# Designing a minibinder for a retrotransposon gag protein

The target is a retrotransposon gag family protein, or possibly one domain of it.

Target sequence: PRVDYAKAIAGRHPPTYAGEEDPVILEEWIRTFDKLLDAVNCPADQRISSAVYYLTKAADNWWTTEGPDLLQDPEFDWEDFKTALRAQFYTERIRGIMCEEFLRLKQKGGSIQEYYAKYVELLRFAQDIVPDERSKARRFVRGLDWENRRALAPFMCATLKEAYERASDHYQVQV

Starting binder sequence: WKEKIIEYVKKLFKEKKENGDDVDEFDEDDEDELKAILPFIKKFYEEGGEERAIDFVSEQLPELNRKELEEMIKLLEQ

Structure prediction before any mutation:
């Protein structure tokens, strides 16, 4: 039996995206729609068409204007759509704000997991600052609270993943 | 201007360490990171003046006192 994916999606009351230039809003919409499409087993070739019904205002105008040209490439898929959406609505001003947020980010008594999650989220705005895995790891360690930073400094972690794993192991021992 | 700021910060960290302050050594990785953030410090100065730049740098280099930060920002203007 054929599944009506438009109906299944509509029944879950999906969020709309109005073209807000706040990357938190855009990324939350993308994440929610990713999950929703997976939950209903939406086929790859129906994901874009399903999601664009929920674009409003500036986002709808953008898709109405640019979407037909983008869709002429038969290999343009859901991942390409998400990339194009980000390229359109991440302004230089917002990128600057997010880069500053990265530069100010520290653990400050929070959990290692929360610090890492935010660090990774902001990395896309900071490639000029931390262009390789060693620099990503080094800055991550420098942002840890003093006790954790002291514990990890001798390891000279080569990758961000190594730094996170060692920080998490050390934090669990202390808790 | 970048080189002047880098050399100034290196000198400050060396002096602080020789004076027995509890500071880490300012190595080549620290130097590279400072070089990478210098354009952002200049941008913040252009957007909000000395106070904006100092507020940002004090979080990046907490070892520096206010007078040292002010001198660093003056080098940025050159």
């Amino acid at each position: 039996p054929r599944v009506d994916y438009a109906k299944a999606i509509a029944g879950r009351h999906p969020p709309t995206y109005a073209g807000e230039e706040d990357p938190v809003i855009l990324e939350e919409w993308i994440r929610t729609f990713d999950k929703l499409l997976d939950a209903v087993n939406c086929p790859a070739d129906q994901r874009i068409s399903s999601a664009v019904y929920y674009l409003t205002k500036a986002a709808d105008n953008w898709w109405t204007t640019e979407g037909p040209d983008l869709l002429q490439d038969p290999e343009f898929d859901w991942e390409d759509f998400k990339t194009a959406l980000r390229a359109q609505f991440y302004t230089e001003r917002i990128r600057g704000i997010m880069c500053e947020e990265f530069l100010r980010l520290k653990q400050k008594g929070g959990s290692i997991q929360e610090y890492y999650a935010k660090y990774v989220e902001l990395l896309r705005f900071a490639q000029d600052i931390v262009p390789d895995e060693r620099s990503k790891a080094r800055r991550f360690v420098r942002g840890l609270d003093w006790e954790n930073r002291r514990a990890l400094a001798p390891f000279m972690c080569a990758t961000l993943k190594e730094a996170y794993e060692r920080a998490s192991d050390h934090y669990q021992v202390q808790v | 201007w970048k080189e002047k700021i880098i050399e100034y910060v290196k000198k400050l960290f060396k002096e602080k360490k020789e004076n027995g302050d509890d500071v880490d050594e300012f190595d080549e990785d620290d130097e590279d990171e400072l070089k990478a953030i210098l354009p952002f410090i200049k941008k913040f100065y252009e957007e909000g003046g000395e106070e904006r730049a100092i507020d940002f740098v004090s979080e990046q280099l907490p070892e520096l006192n206010r007078k040292e930060l002010e001198e660093m920002i003056k080098l940025l203007e050159q």

The site is mostly helical. It includes a hydrophobic patch (Cys99, Leu103, Ile129), acidic Glu92 and Glu100, and arginines at 104, 134, 138, 139, 142 and 149. Every mutation is in the 78-residue binder, so higher residue numbers always belong to the target. All structures and binding effects here are computed rather than measured.

## 1. Positions 27 and 30

Binder Asp27 and Asp30 both form salt bridges with target Arg138. Is asparagine in place of Asp27, with phenylalanine in place of Asp30, harmful or helpful to the complex?

Neither; the prediction is roughly neutral, and the start remains the running best. Asn27 only grazes Arg138, while Phe30 rests against Arg138 and Arg142. New contacts, including a bridge from Asp24 to Arg142, may offset the lost ones.

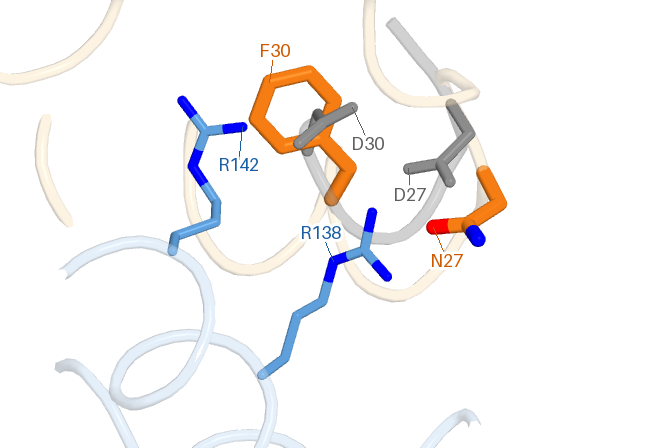
Asparagine in place of Asp27 and phenylalanine in place of Asp30 (old side chains gray, new ones orange), with target Arg138 and Arg142 (blue). Here and below, any dashes link polar atoms that lie close in one sampled model; only those that persist from model to model count as bonds in the text.

## 2. Positions 33 and 43

In helix 2, Glu33 pairs with target Arg138 and Arg139, and Lys43 brushes Gly96. Does arginine in place of Glu33, with tryptophan in place of Lys43, raise binding?

It doesn't; predicted binding falls sharply, and the variant is dropped. The binder cannot be placed reliably. Repulsion between Arg33 and the target arginines is plausible, though the tryptophan may contribute.

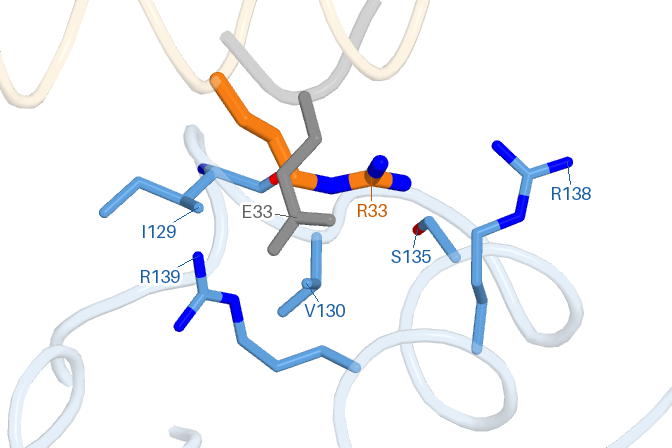
Arginine in place of Glu33, with target Ser135, Arg138 and Arg139.

## 3. Positions 37 and 43

Helix 2 lightly contacts target Leu103 and Ile129 through Ile37, and Gly96 through Lys43. What do leucine in place of Ile37 and tyrosine in place of Lys43 mean for target engagement?

Weaker engagement is predicted, so neither is kept. Leu37 sits against Leu103 and Ala36 meets Ile129, while Tyr43 finds no lasting partner. These contacts do not explain the decline.

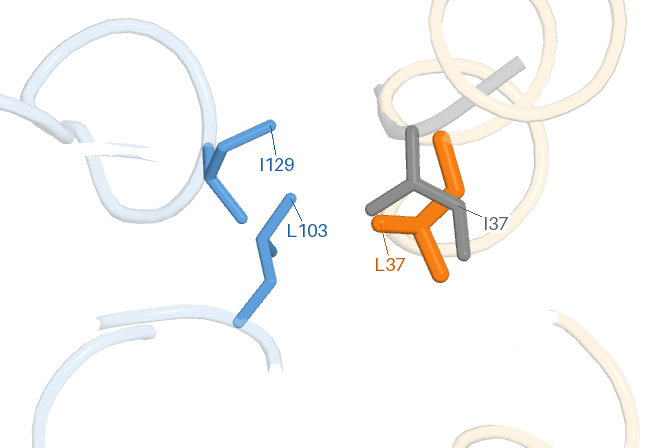
Leucine in place of Ile37, with target Leu103 and Ile129.

## 4. Positions 24, 40 and 56

Loop residue Asp24 has no stable target contact. Phe40 in helix 2 covers Cys99, Leu103 and Ile129, and Phe56 in helix 3 meets Leu103 and Arg104. With glutamate in place of Asp24, valine in place of Phe40 and leucine in place of Phe56, would binding remain the same?

No, it is predicted to increase, and this becomes the running best. Glu24 bridges to Arg142 and Arg149, Val40 keeps Cys99 and Leu103, and Leu56 keeps both partners. Smaller side chains may let the helices settle differently: Ile37 and Gln60 now lie against Leu103, and Lys43 pairs with Glu92. This variant alone cannot apportion the credit.

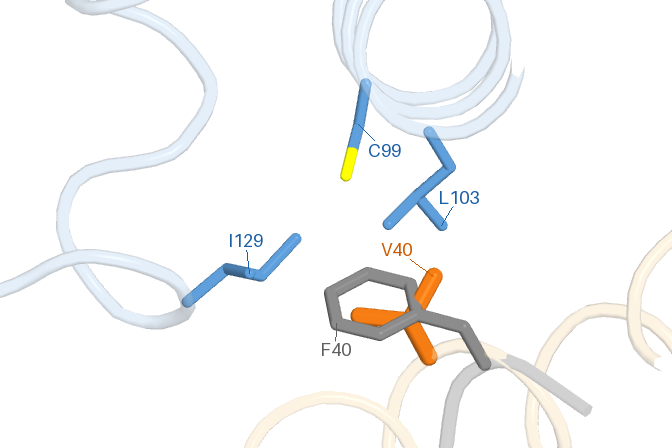
Valine in place of Phe40, with target Cys99, Leu103 and Ile129.

## 5. Positions 24 and 56

Glu24 pairs with target Arg142 and Arg149, and Leu56 touches Leu103 and Arg104. Do aspartate in place of Glu24 and phenylalanine in place of Leu56 undermine the running best?

No, the variant keeps pace in the prediction, without replacing it. Asp24 loses both bridges, and Phe56 meets the same partners. Only Val40 now differs from the start, suggesting that it supplies much of the preceding gain.

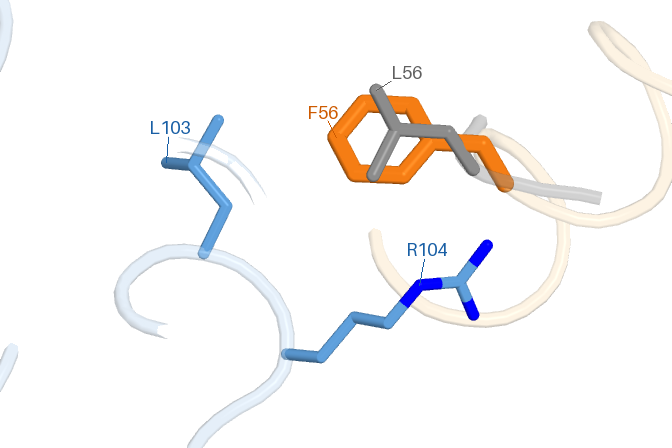
Phenylalanine in place of Leu56, with target Leu103 and Arg104.

## 6. Positions 44 and 59

Phe44 in helix 2 leans on target Glu100, and Glu59 in helix 3 on Arg104. Is tyrosine in place of Phe44, with aspartate in place of Glu59, harmful or helpful?

Neither; computed binding is similar, and the running best stands. Tyr44 adds a hydrogen bond to Glu100 and Asp59 bridges to Arg104, but Asp27 loses its bridge to Arg138. The polar gains and losses may cancel.

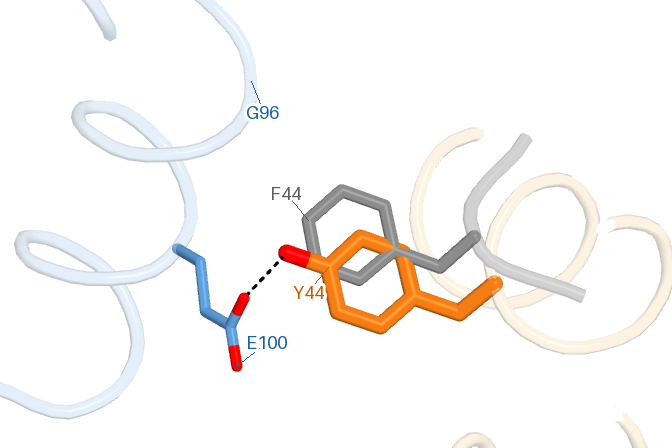
Tyrosine in place of Phe44, with target Gly96 and Glu100.

## 7. Positions 24, 56 and 60

Glu24 pairs with target Arg142 and Arg149, and Leu56 meets Leu103 and Arg104. Gln60 in helix 3 hydrogen-bonds to Arg139 and the Leu103 backbone. Do arginine in place of Glu24, arginine in place of Leu56 and isoleucine in place of Gln60 raise binding?

They don't; predicted binding drops steeply, and all are discarded. No dependable arrangement of the complex emerges. Added positive charge near target arginines and the loss of glutamine's hydrogen bonds could each be responsible.

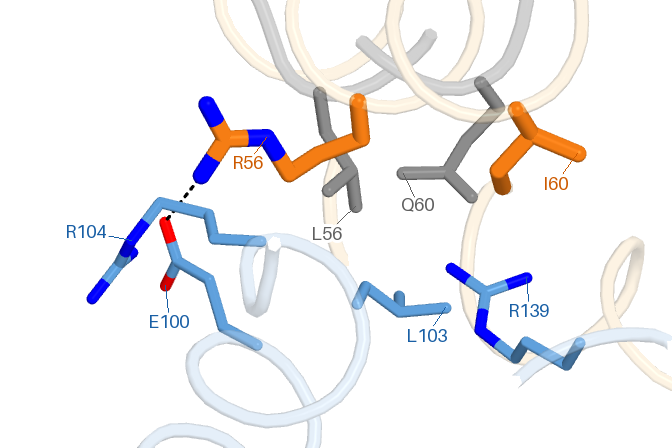
Arginine in place of Leu56 and isoleucine in place of Gln60, with target Leu103, Arg104 and Arg139.

## 8. Positions 36 and 72

Ala36 in helix 2 touches target Ile129, while Met72 in helix 4 has no regular target partner. What do arginine in place of Ala36 and isoleucine in place of Met72 mean for engagement?

Stronger engagement is predicted, and both carry forward. Arg36 lies along Asp128, Ile129 and Pro131 and hydrogen-bonds to the Ile129 backbone, although Val40 loses Leu103. Ile72 stays off the interface, so arginine's reach along this loop is the likelier cause, though it is not tested alone.

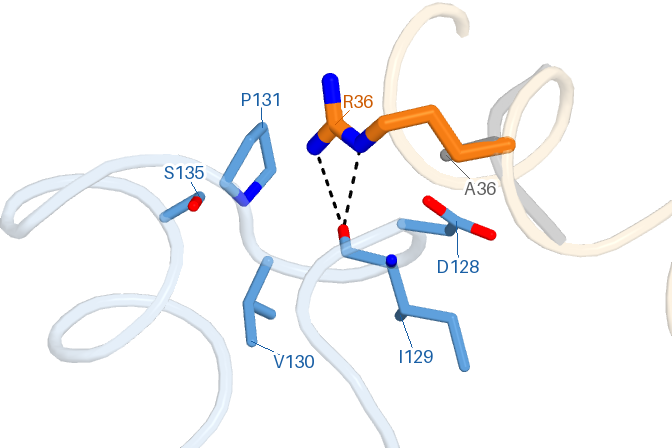
Arginine in place of Ala36, with target Asp128, Ile129 and Pro131.

## 9. Positions 29 and 59

Asp29 in helix 2 rests against target Arg138, and Glu59 now only skims Arg104 and its neighbors. If glutamate in place of Asp29 and methionine in place of Glu59 were the only differences, would binding remain the same?

Yes, approximately, in the prediction, so neither is adopted. Glu29 bridges to Arg134 and Arg138, and Met59 lies against Arg104. Surface salt bridges compete with water, which may limit their value here.

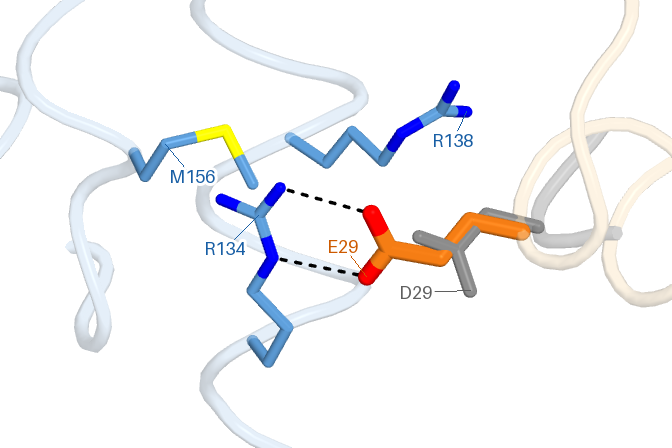
Glutamate in place of Asp29, with target Arg134 and Arg138.

## 10. Positions 37 and 60

Ile37 sits against target Leu103 and Ile129, while Gln60 hydrogen-bonds to the Leu103 backbone and Arg139. Do tryptophan in place of Ile37 and histidine in place of Gln60 undermine the running best?

Yes, modelled binding is far weaker, and both are dropped. Trp37 keeps Ile129 and His60 bonds to Arg139, but both lose Leu103. The bulky indole may fit poorly, or histidine may lack the geometry for the backbone bond.

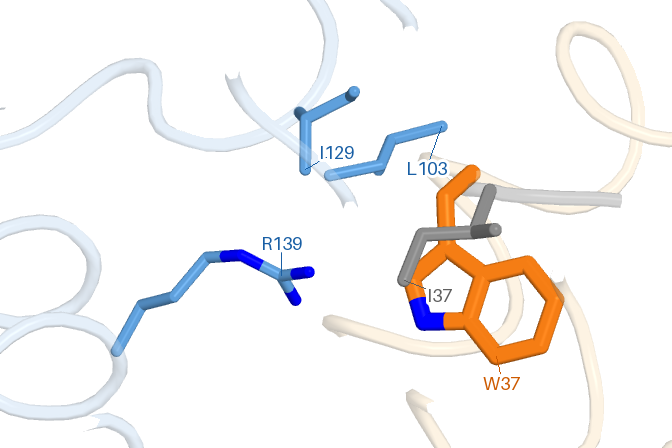
Tryptophan in place of Ile37, with target Leu103, Ile129 and Arg139.

## 11. Positions 24 and 30

Glu24 bridges to target Arg142 and Arg149, and Asp30 to Arg138 and Arg142. Is glutamine in place of Glu24, with alanine in place of Asp30, harmful or helpful?

Neither; predicted binding hardly moves, and the running best stays. Gln24 hydrogen-bonds to Arg142, Ala30 scarcely reaches Arg138, and Asp27 loses its bridge. These charge pairs appear dispensable, perhaps because other acids remain nearby.

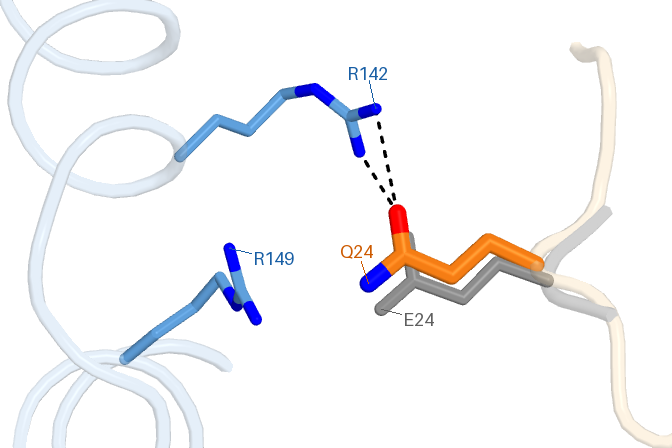
Glutamine in place of Glu24, with target Arg142 and Arg149.

## 12. Positions 1 and 44

Terminal Trp1 makes no persistent target contact, and Phe44 covers Gly96 and Glu100. What do methionine in place of Trp1 and isoleucine in place of Phe44 mean for engagement?

Stronger engagement is expected, giving a new running best. Met1 remains unengaged, Ile44 touches Glu100, and Val40 regains Leu103. Less bulk at 44 may seat helix 2 better, although an indirect effect of Met1 is possible.

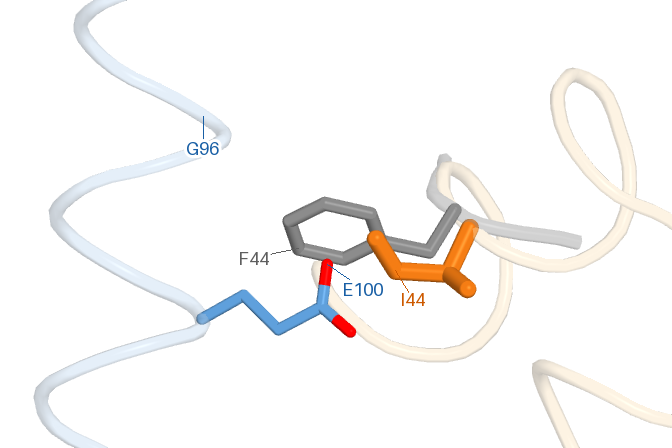
Isoleucine in place of Phe44, with target Gly96 and Glu100.

## 13. Positions 36 and 55

Arg36 holds the target loop around Ile129, and Asp55 in helix 3 pairs with Arg104. Does phenylalanine in place of Arg36, with tryptophan in place of Asp55, raise binding?

It doesn't; computed binding is much lower, and neither is kept. Phe36 touches Ile129 and Pro131 but loses Asp128 and the backbone bond. Trp55 meets Arg104 without a salt bridge. Aromatic packing seems a poor substitute for one or both polar interactions.

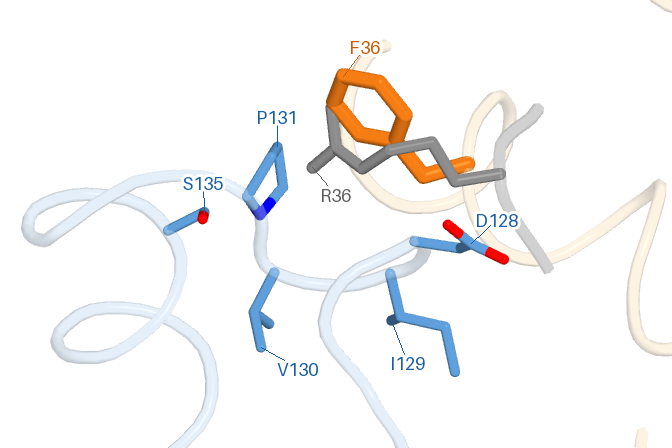
Phenylalanine in place of Arg36, with target Asp128, Ile129 and Pro131.

## 14. Positions 29 and 40

Asp29 touches target Arg138, and Val40 meets Cys99 and Leu103. With glutamine in place of Asp29 and phenylalanine in place of Val40, would binding remain the same?

Yes, it is predicted to stay about level, leaving the running best unchanged. Gln29 hydrogen-bonds to Arg134, Phe40 adds Gly96 and Glu100, and Glu33 loses its bridge to Arg138. Valine's earlier advantage may depend on context: phenylalanine might fit better with the smaller Ile44 one turn away, or Gln29 might compensate.

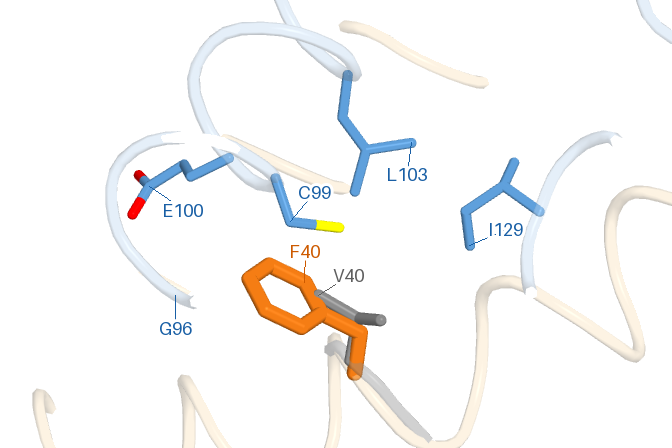
Phenylalanine in place of Val40, with target Gly96, Cys99, Glu100 and Leu103.

## 15. Positions 52 and 59

Arg52 in helix 3 pairs with target Glu100 but lies near the like-charged Arg104. Glu59 grazes Arg104 and Lys106. Do tryptophan in place of Arg52 and methionine in place of Glu59 undermine the running best?

No, modelled binding keeps pace, though the variant is not adopted. Trp52 rests on Glu100 and hydrogen-bonds to it, and Met59 meets Arg104. Extra packing and reduced repulsion may balance the lost salt bridge.

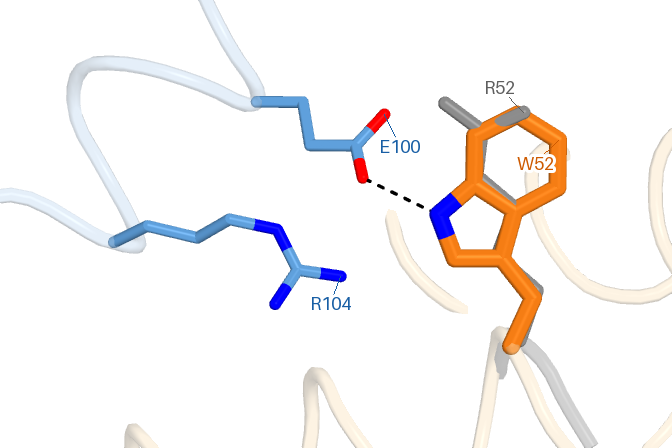
Tryptophan in place of Arg52, with target Glu100 and Arg104.

## What the target wants from a binder

The overall best is variant 12, predicted to bind far better than the start. Its mutated residues are Met1, Glu24, Arg36, Val40, Ile44, Leu56 and Ile72.

Final sequence: MKEKIIEYVKKLFKEKKENGDDVEEFDEDDEDELKRILPVIKKIYEEGGEERAIDLVSEQLPELNRKELEEIIKLLEQ

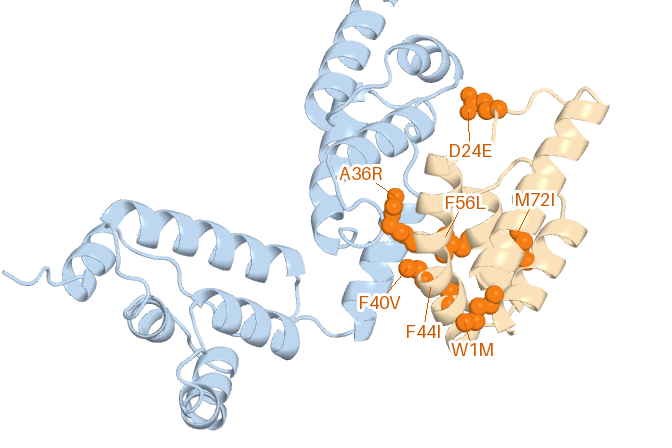
The final complex, with the target pale blue, the binder pale orange and side chains that differ from the start as orange spheres.

The predictions favor modest aliphatic side chains around the target's hydrophobic patch: Ile37, Val40, Ile44 and Leu56, although phenylalanine is tolerated at 56 and sometimes at 40. They also favor keeping Arg36 and Gln60, which hydrogen-bond to the target backbone, the acids Glu33 and Asp55 opposite target arginines, and Lys43 opposite Glu92. Charges at 24, 27, 29, 30, 52 and 59 appear more negotiable.

They disfavor variants that put arginine at 33, or at 24 and 56, place large aromatics at 36, 37 or 55, or replace Lys43 or Gln60. Because these mutations come in combinations, each single-position preference remains an inference.